# Nanobody variants against a thioesterase-like domain

A phenylalanine on a helix marks this site, in a patch of leucines bordered by a strand of mixed hydrophobic and charged residues. The target is a fluoroacetyl-CoA-specific thioesterase-like domain-containing protein from Bacteroidota, and the binder is a nanobody. Every structure and outcome here was computed, and none was measured at the bench.

Target sequence: MEIGKKLIIEKLVKESDTAAYYGSGFLHVFATPAMIALMEQSAHLLAKFSLTDTQDTVGIEVNVKHTRATPLGAKVYAEAELVAIDGKKLTFKVKAFDDSGSIGEGTHIRYIINPSKYMDRLS

Starting nanobody: EVQLVESGGGLVQPGGSLRLSCAASGFTDSIIANGWFRQAPGQEREFVALIAYSGRFTDYSDSARGRFTISRDNAKNTVYLQMNSLKPEDTGVYFCAAVARDPLNQSTLHIYWGQGTQVTVSS

Here is the predicted structure of the unmutated complex.
């Protein structure tokens, strides 16, 4: 696992990704929680592919701004970049954009866990 | 039905080359990334290489960097791993992977695995 590694993923904005669907607004535009989910998916996959089968990550912090709206049916992208490793804590720079440019950015922190042990502690 | 079928494994001498193939079927526009992983006897499965579906990003483990090349042929829906300068430490079962979005819930990702192809590097 190397600092500076990046992953970009994409999707089309569907009705289930809109603020109206999430209940976070009335507009049928790409919702802020959906942008955050896409950013987390990019960071999760970037980390997961560098981990063993007994390891995964969970998100523990999201600190982002959503700076421009994207309409239903448009393509959106999220990039995660690993920028810091502190023991089991991984810090990512996250960006989102559409075909017209940047729509959001910030930081995301994930923690390395063993899934079976993690789930056992919840019961 | 979704399937990943690896081929191209075999026995090779140190310093030799192999080209692994992973043919995907039953996937549509849902794949967002492909990868290669390997597992030596008594070891956990480890990351080897990753390619984004768009082709905008590739990544390698430290042991693969400079020796292995991941690529994809979209017309054949096939992912390749060119392995050069093979070492005994590269011996193991090589699995291809695909990460795809759930067709009914675009916020859900699935990782699909092939059955594996044996690579043995021995004098």
């Amino acid at each position: 696992m190397e600092i500076g590694k990046k992953l970009i993923i994409e999707k089309l904005v569907k009705e289930s990704d809109t603020a109206a669907y999430y209940g976070s607004g009335f507009l049928h535009v790409f919702a802020t929680p959906a942008m955050i989910a896409l950013m987390e998916q990019s960071a999760h996959l970037l980390a997961k592919f560098s981990l063993t089968d007994t390891q995964d990550t969970v998100g523990i912090e999201v600190n982002v701004k959503h700076t421009r709206a994207t309409p239903l049916g448009a393509k959106v992208y999220a990039e995660a970049e690993l920028v810091a490793i502190d023991g089991k804590k991984l810090t990512f720079k996250v960006k989102a954009f559409d075909d017209s440019g940047s729509i959001g950015e910030g930081t995301h922190i994930r923690y390395i866990i063993n899934p079976s042990k993690y789930m056992d502690r919840l019961s | 039905e979704v399937q990943l079928v690896e081929s191209g494994g075999g026995l090779v001498q140190p310093g030799g080359s192999l080209r692994l193939s992973c043919a995907a079927s039953g996937f549509t526009d849902s794949i967002i990334a492909n990868g290669w992983f390997r597992q030596a006897p008594g070891q956990e499965r480890e990351f080897v290489a990753l390619i984004a579906y768009s082709g905008r990003f590739t990544d390698y483990s430290d042991s693969a960097r400079g020796r292995f090349t991941i690529s994809r042929d979209n017309a054949k829906n096939t992912v390749y791993l060119q392995m050069n300068s093979l070492k005994p430490e590269d011996t193991g079962v090589y699995f291809c992977a695909a990460v795809a979005r759930d067709p009914l819930n675009q916020s859900t990702l699935h990782i699909y695995w092939g059955q594996g192809t044996q690579v043995t590097v021995s004098s």

Numbering runs sequentially along each chain and follows no antibody scheme. Each design made one substitution in the template, meaning the best nanobody up to that point.

## Design 1: position 32 in CDR1

With phenylalanine in place of Ile32, the prediction was weaker binding. The isoleucine had rested against target Ile9, whereas the variant could not be placed reliably. An aromatic ring may be too bulky for that aliphatic contact, and the template kept Ile32.

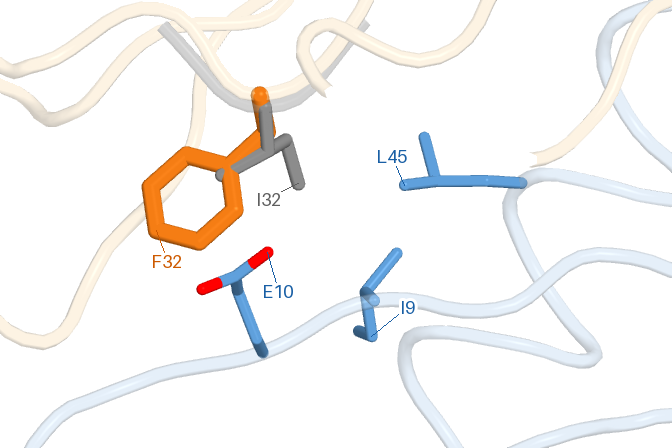
Phenylalanine (orange) in place of Ile32 (gray), overlaid on the earlier pose beside target Ile9, Glu10 and Leu45 (blue). Dashes in these pictures mark polar contacts in a single prediction; the text goes by what most predictions agree on, which may be fewer bonds.

## Design 2: position 101 in CDR3

Taken alone, lysine in place of Arg101 was expected to loosen binding. Arginine had lain along target Lys11 and hydrogen-bonded to target Gln41. Lysine preserved the charge but gave no dependable pose, suggesting that arginine's reach or its guanidinium group mattered.

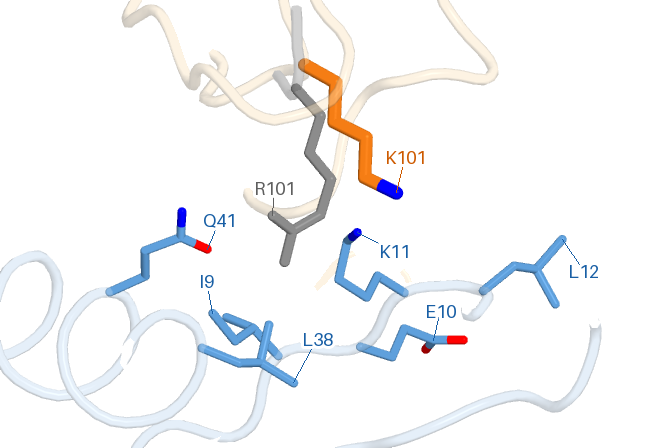
Lysine in place of Arg101, overlaid on the earlier pose near target Glu10, Lys11 and Gln41.

## Design 3: position 52 in CDR2

For phenylalanine in place of Ala52, the computed call was worse. Alanine had only grazed target Ile8, and the variant's position was uncertain. There may have been too little room for a ring against the target strand, so slight contact need not signal an empty pocket.

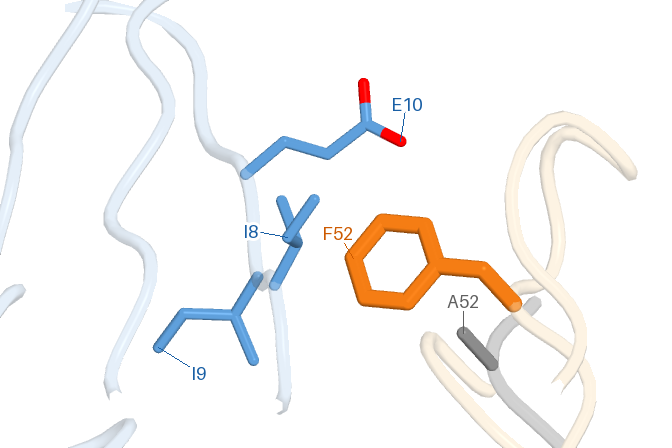
Phenylalanine in place of Ala52, with target Ile8, Ile9 and Glu10.

## Design 4: position 106 in CDR3

With proline in place of Gln106, predicted binding fell. Glutamine had leaned on target Lys14, and the variant yielded no trustworthy complex. That contact alone does not explain the result. The template stayed as it was.

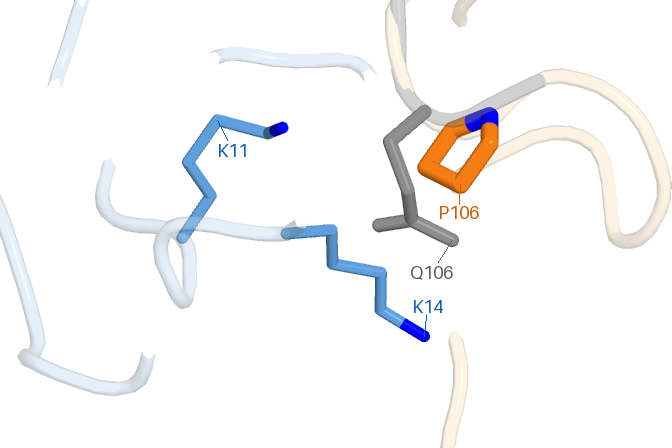
Proline in place of Gln106, superposed on the earlier pose by target Lys11 and Lys14.

## Design 5: position 109 in CDR3

On its own, methionine in place of Leu109 was predicted to weaken binding. Leucine had nestled against Gln41 and Leu45 on the target helix, while methionine left the docking unresolved. A compact, branched side chain probably fits that surface better than a flexible one.

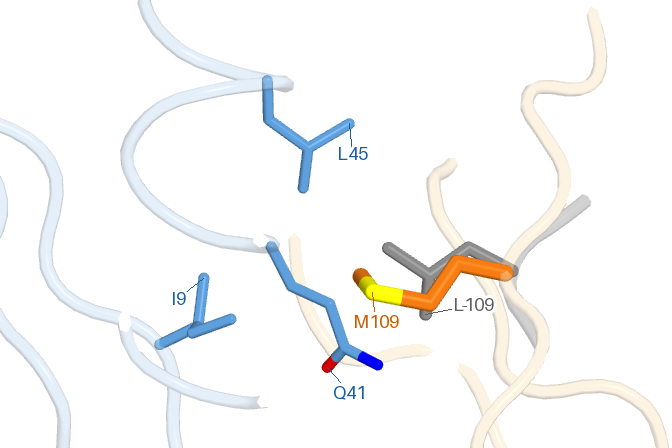
Methionine in place of Leu109, with target Ile9, Gln41 and Leu45.

## Design 6: position 101 in CDR3

The modelled verdict on glutamine in place of Arg101 was worse. Arginine's contacts with target Lys11 and Gln41 gave way to an uncertain arrangement. Glutamine can donate hydrogen bonds, but it is neutral and perhaps too short to span both residues.

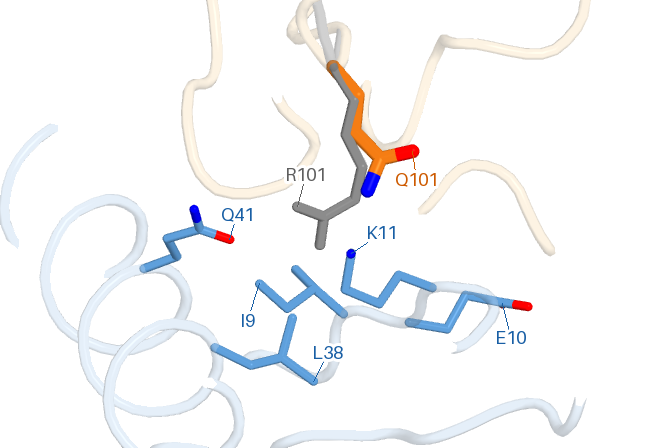
Glutamine in place of Arg101, laid on the earlier pose near target Glu10, Lys11 and Gln41.

## Design 7: position 101 in CDR3

With tyrosine in place of Arg101, the prediction was poorer binding. No convincing pose emerged. Tyrosine offers length and a polar tip, but its rigid ring presumably could not follow arginine's path past target Lys11 to Gln41. The starting nanobody was still the template.

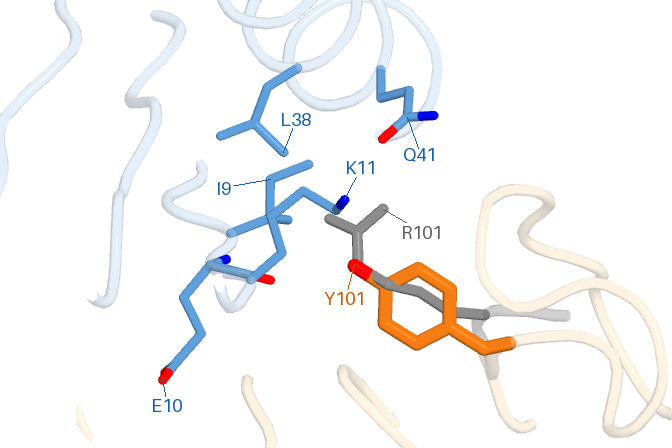
Tyrosine in place of Arg101, superposed on the earlier pose near target Glu10, Lys11 and Gln41.

## Design 8: position 59 in CDR2

Taken alone, leucine in place of Asp59 was expected to tighten binding greatly, and this design became the template. Aspartate had packed against target Lys5 and formed a salt bridge with it. Leucine only brushed target Lys5, Lys6 and Leu46, but binder Asp62 took over the bridge, while binder Phe57 lost its packing against target Lys6 and Leu7.

Such light contacts hardly explain so large a gain. Possibly the interface was spared the cost of partly burying a carboxylate, while the lysine still had a partner.

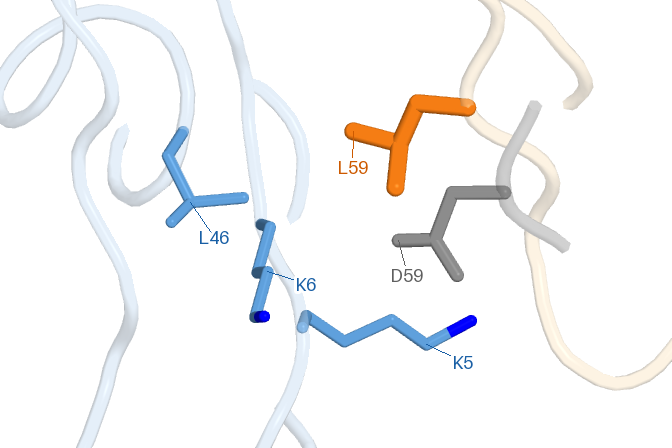
Leucine in place of Asp59, with target Lys5, Lys6 and Leu46.

## Design 9: position 99 in CDR3

For methionine in place of Val99, the computed call was far worse. Valine had sat against target Leu45, and the variant found no reliable seat. The longer chain may have crowded a hydrophobic contact that was already snug, so Val99 stayed.

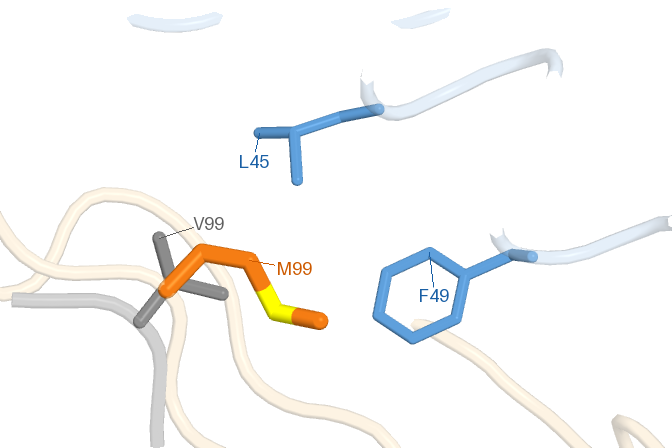
Methionine in place of Val99, with target Leu45 and Phe49.

## Design 10: position 107 in CDR3

With histidine in place of Ser107, predicted binding improved. The backbone hydrogen bond to target Gln41 survived, and histidine added a hydrogen bond to target Tyr22. The imidazole apparently reached a partner too distant for serine. His107 joined Leu59 in the template.

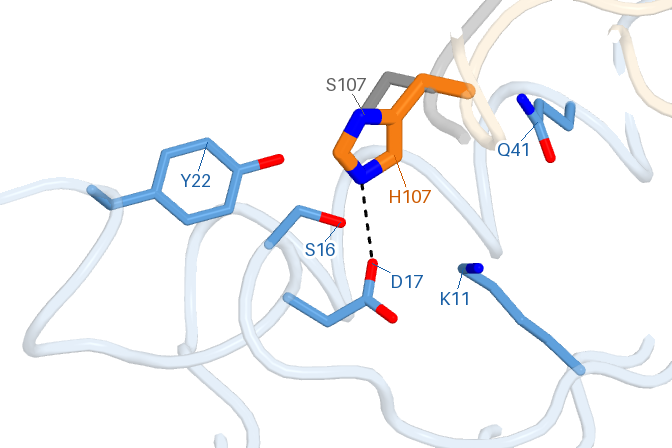
Histidine in place of Ser107, with target Ser16, Tyr22 and Gln41.

## Design 11: position 56 in CDR2

By itself, lysine in place of Arg56 was expected to leave binding about the same. Arginine had packed against target Tyr77, hydrogen-bonded to it and formed a salt bridge with target Asp99. Lysine merely skimmed that tyrosine, so a long, positively charged side chain may matter more than those particular bonds. The template retained arginine.

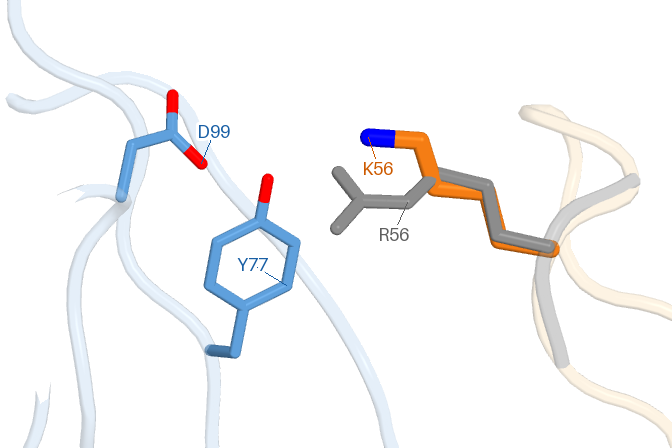
Lysine in place of Arg56, with target Tyr77 and Asp99.

## Design 12: position 56 in CDR2

The modelled verdict on isoleucine in place of Arg56 was far worse. Isoleucine made no lasting target contact. Binder Ser54 also lost its hydrogen bond to target Glu10, binder Phe57 left target Tyr77, and binder Asp62 lost its bridge to target Lys5.

New links from binder Glu44 and Arg65 to target Thr52 and Glu2, respectively, did not compensate. A branched, uncharged residue seems to have unsettled the surrounding loop, and it was not kept.

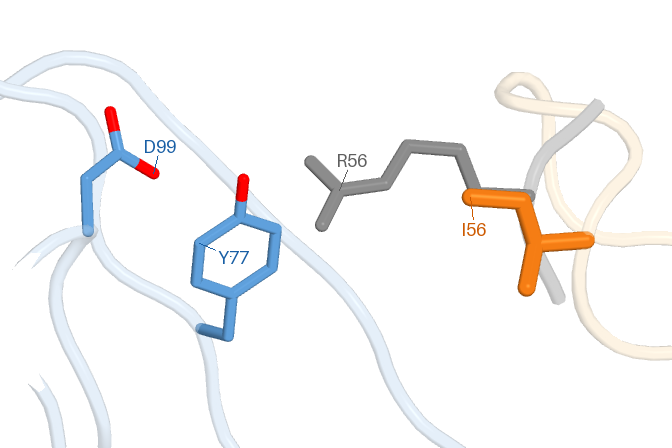
Isoleucine in place of Arg56, with target Tyr77 and Asp99.

## Design 13: position 101 in CDR3

With glycine in place of Arg101, predicted binding dropped sharply. In this template arginine hydrogen-bonded to the target's Glu10 backbone and Gln41, and lay against target Lys11 despite their like charges. Glycine left the complex ill defined, plausibly because this tie to both strand and helix was gone.

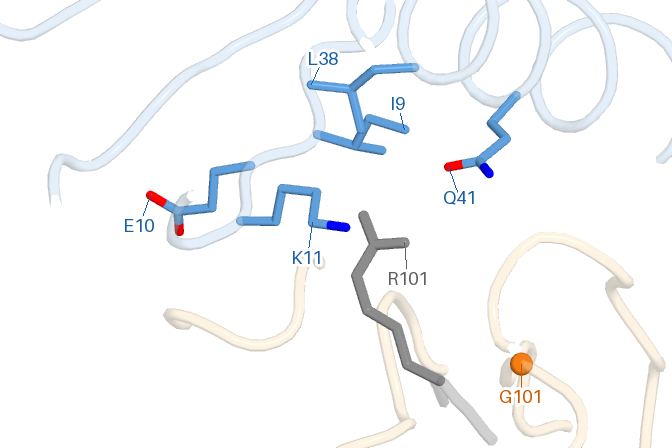
Glycine in place of Arg101, with target Glu10, Lys11 and Gln41.

## Design 14: position 57 in CDR2

Taken alone, lysine in place of Phe57 was predicted to weaken binding severely. The ring had covered target Ile8, Glu10 and Tyr77. The variant docked differently, with lysine hydrogen-bonding to the backbone of target Phe49 and Leu51. The broad aromatic face probably helped set the nanobody's orientation, and the template kept it.

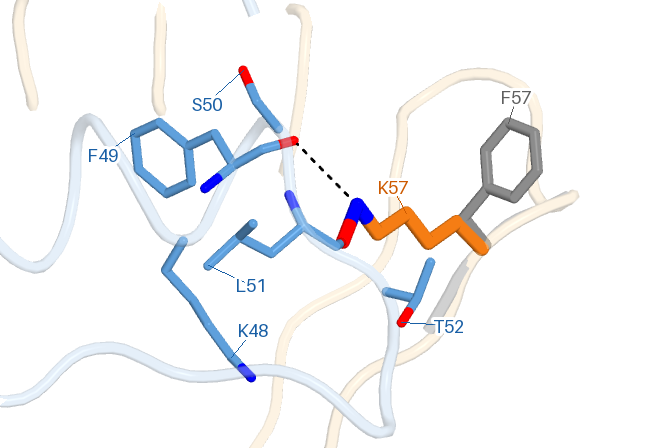
Lysine in place of Phe57, with the old binder laid onto the new pose near target Phe49 and Leu51.

## Design 15: position 101 in CDR3

For valine in place of Arg101, the computed call was far worse. Valine held no steady contact, and the nanobody shifted. Binder Leu59 lost its packing against target Lys5, and binder His107 lost its backbone hydrogen bond to target Gln41. Arginine's long polar reach thus seems to support contacts well beyond its own.

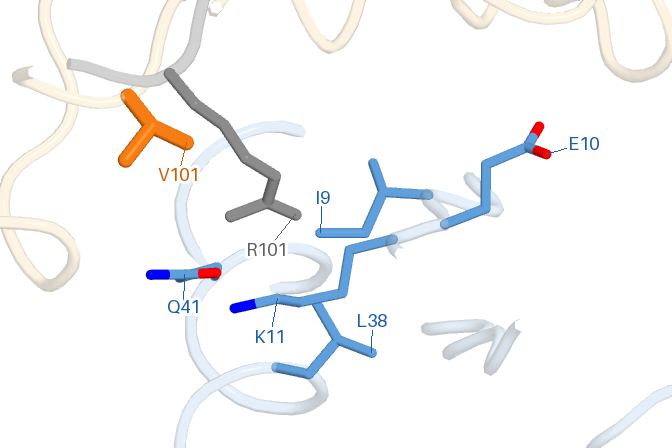
Valine in place of Arg101, with target Glu10, Lys11 and Gln41.

## Design 16: position 109 in CDR3

With serine in place of Leu109, the prediction was much weaker binding. Packing against target Gln41 and Leu45 was exchanged for a hydrogen bond to that glutamine, to which binder His107 lost its backbone bond. Binder Gln106 and His107 gained packing against target Ser16 and Tyr22, respectively, but this apparently could not replace a fitted hydrophobic cover on the helix. Leu109 stayed.

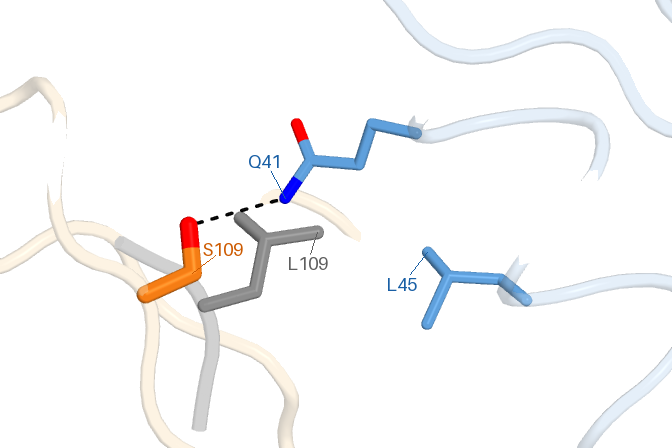
Serine in place of Leu109, with target Gln41 and Leu45.

## Design 17: position 33 in CDR1

On its own, leucine in place of Ala33 was expected to give much tighter binding. Alanine had made no consistent contact, whereas leucine reached target Leu7, and binder Ile111 now settled against target Phe49. The larger side chain likely filled a gap in the hydrophobic patch. This design became the template.

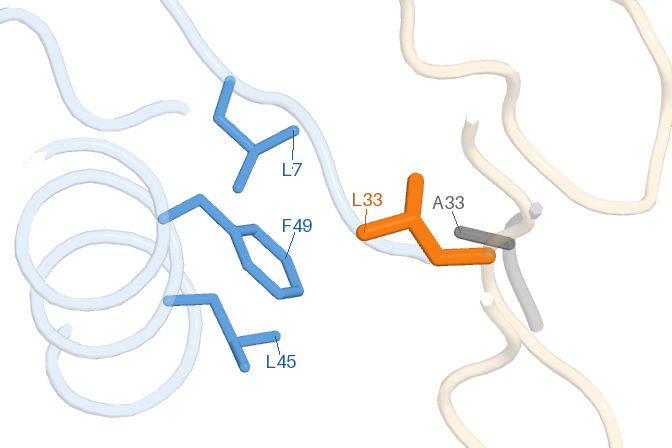
Leucine in place of Ala33, with target Leu7, Leu45 and Phe49.

## Design 18: position 106 in CDR3

For proline in place of Gln106 on this template, the modelled verdict was little difference. Glutamine had hydrogen-bonded to target Lys11, Ser16 and Asp17 and rested on target Lys14. Proline only grazed target Lys11 and Ser16, though binder His107 gained packing against target Tyr22.

The same substitution had fared worse in design 4, so an interface better supported elsewhere may have absorbed the loss. The template kept glutamine.

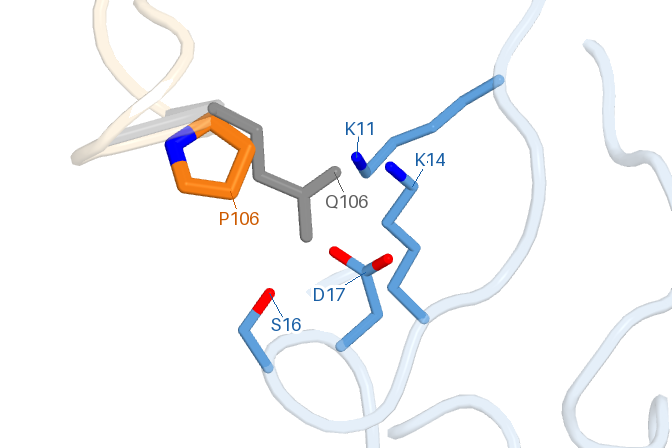
Proline in place of Gln106, with target Lys11, Lys14, Ser16 and Asp17.

## The best design

Design 17 ranked highest, with predicted binding far better than that of the start. It carried leucine in place of Ala33, leucine in place of Asp59 and histidine in place of Ser107.

Final sequence: EVQLVESGGGLVQPGGSLRLSCAASGFTDSIILNGWFRQAPGQEREFVALIAYSGRFTLYSDSARGRFTISRDNAKNTVYLQMNSLKPEDTGVYFCAAVARDPLNQHTLHIYWGQGTQVTVSS

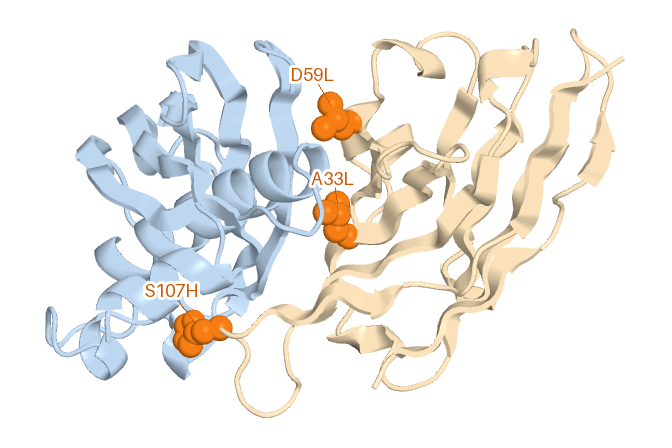
The final complex, with the target pale blue, the binder pale orange and the side chains that differ from the start as orange spheres.

## What this target wants

The predictions favor closely fitted hydrophobic side chains over target Leu7, Leu45 and Phe49. On the binder, that means leucine at 33 and 109 and valine at 99, with Phe37, Leu50 and Ile111 also gathered around the target's phenylalanine. Along the target strands, they favor binder Phe57 across Ile8, Glu10 and Tyr77 of the target, and binder Leu59 beside target Lys5, with binder Asp62 supplying the salt bridge.

Among the binder's polar positions, Arg101 was the most demanding: it linked the target's Glu10 backbone to Gln41, and every replacement tried ranked lower. Histidine was preferred to serine at 107, and position 56 accepted either arginine or lysine. Position 106 tolerated proline only in the later template.

The predictions argue against aromatic bulk at binder positions 32 and 52, methionine at 99 or 109, serine at 109, isoleucine at 56 and lysine at 57. They favor a larger side chain only where it appears to have both room and a suitable partner within reach.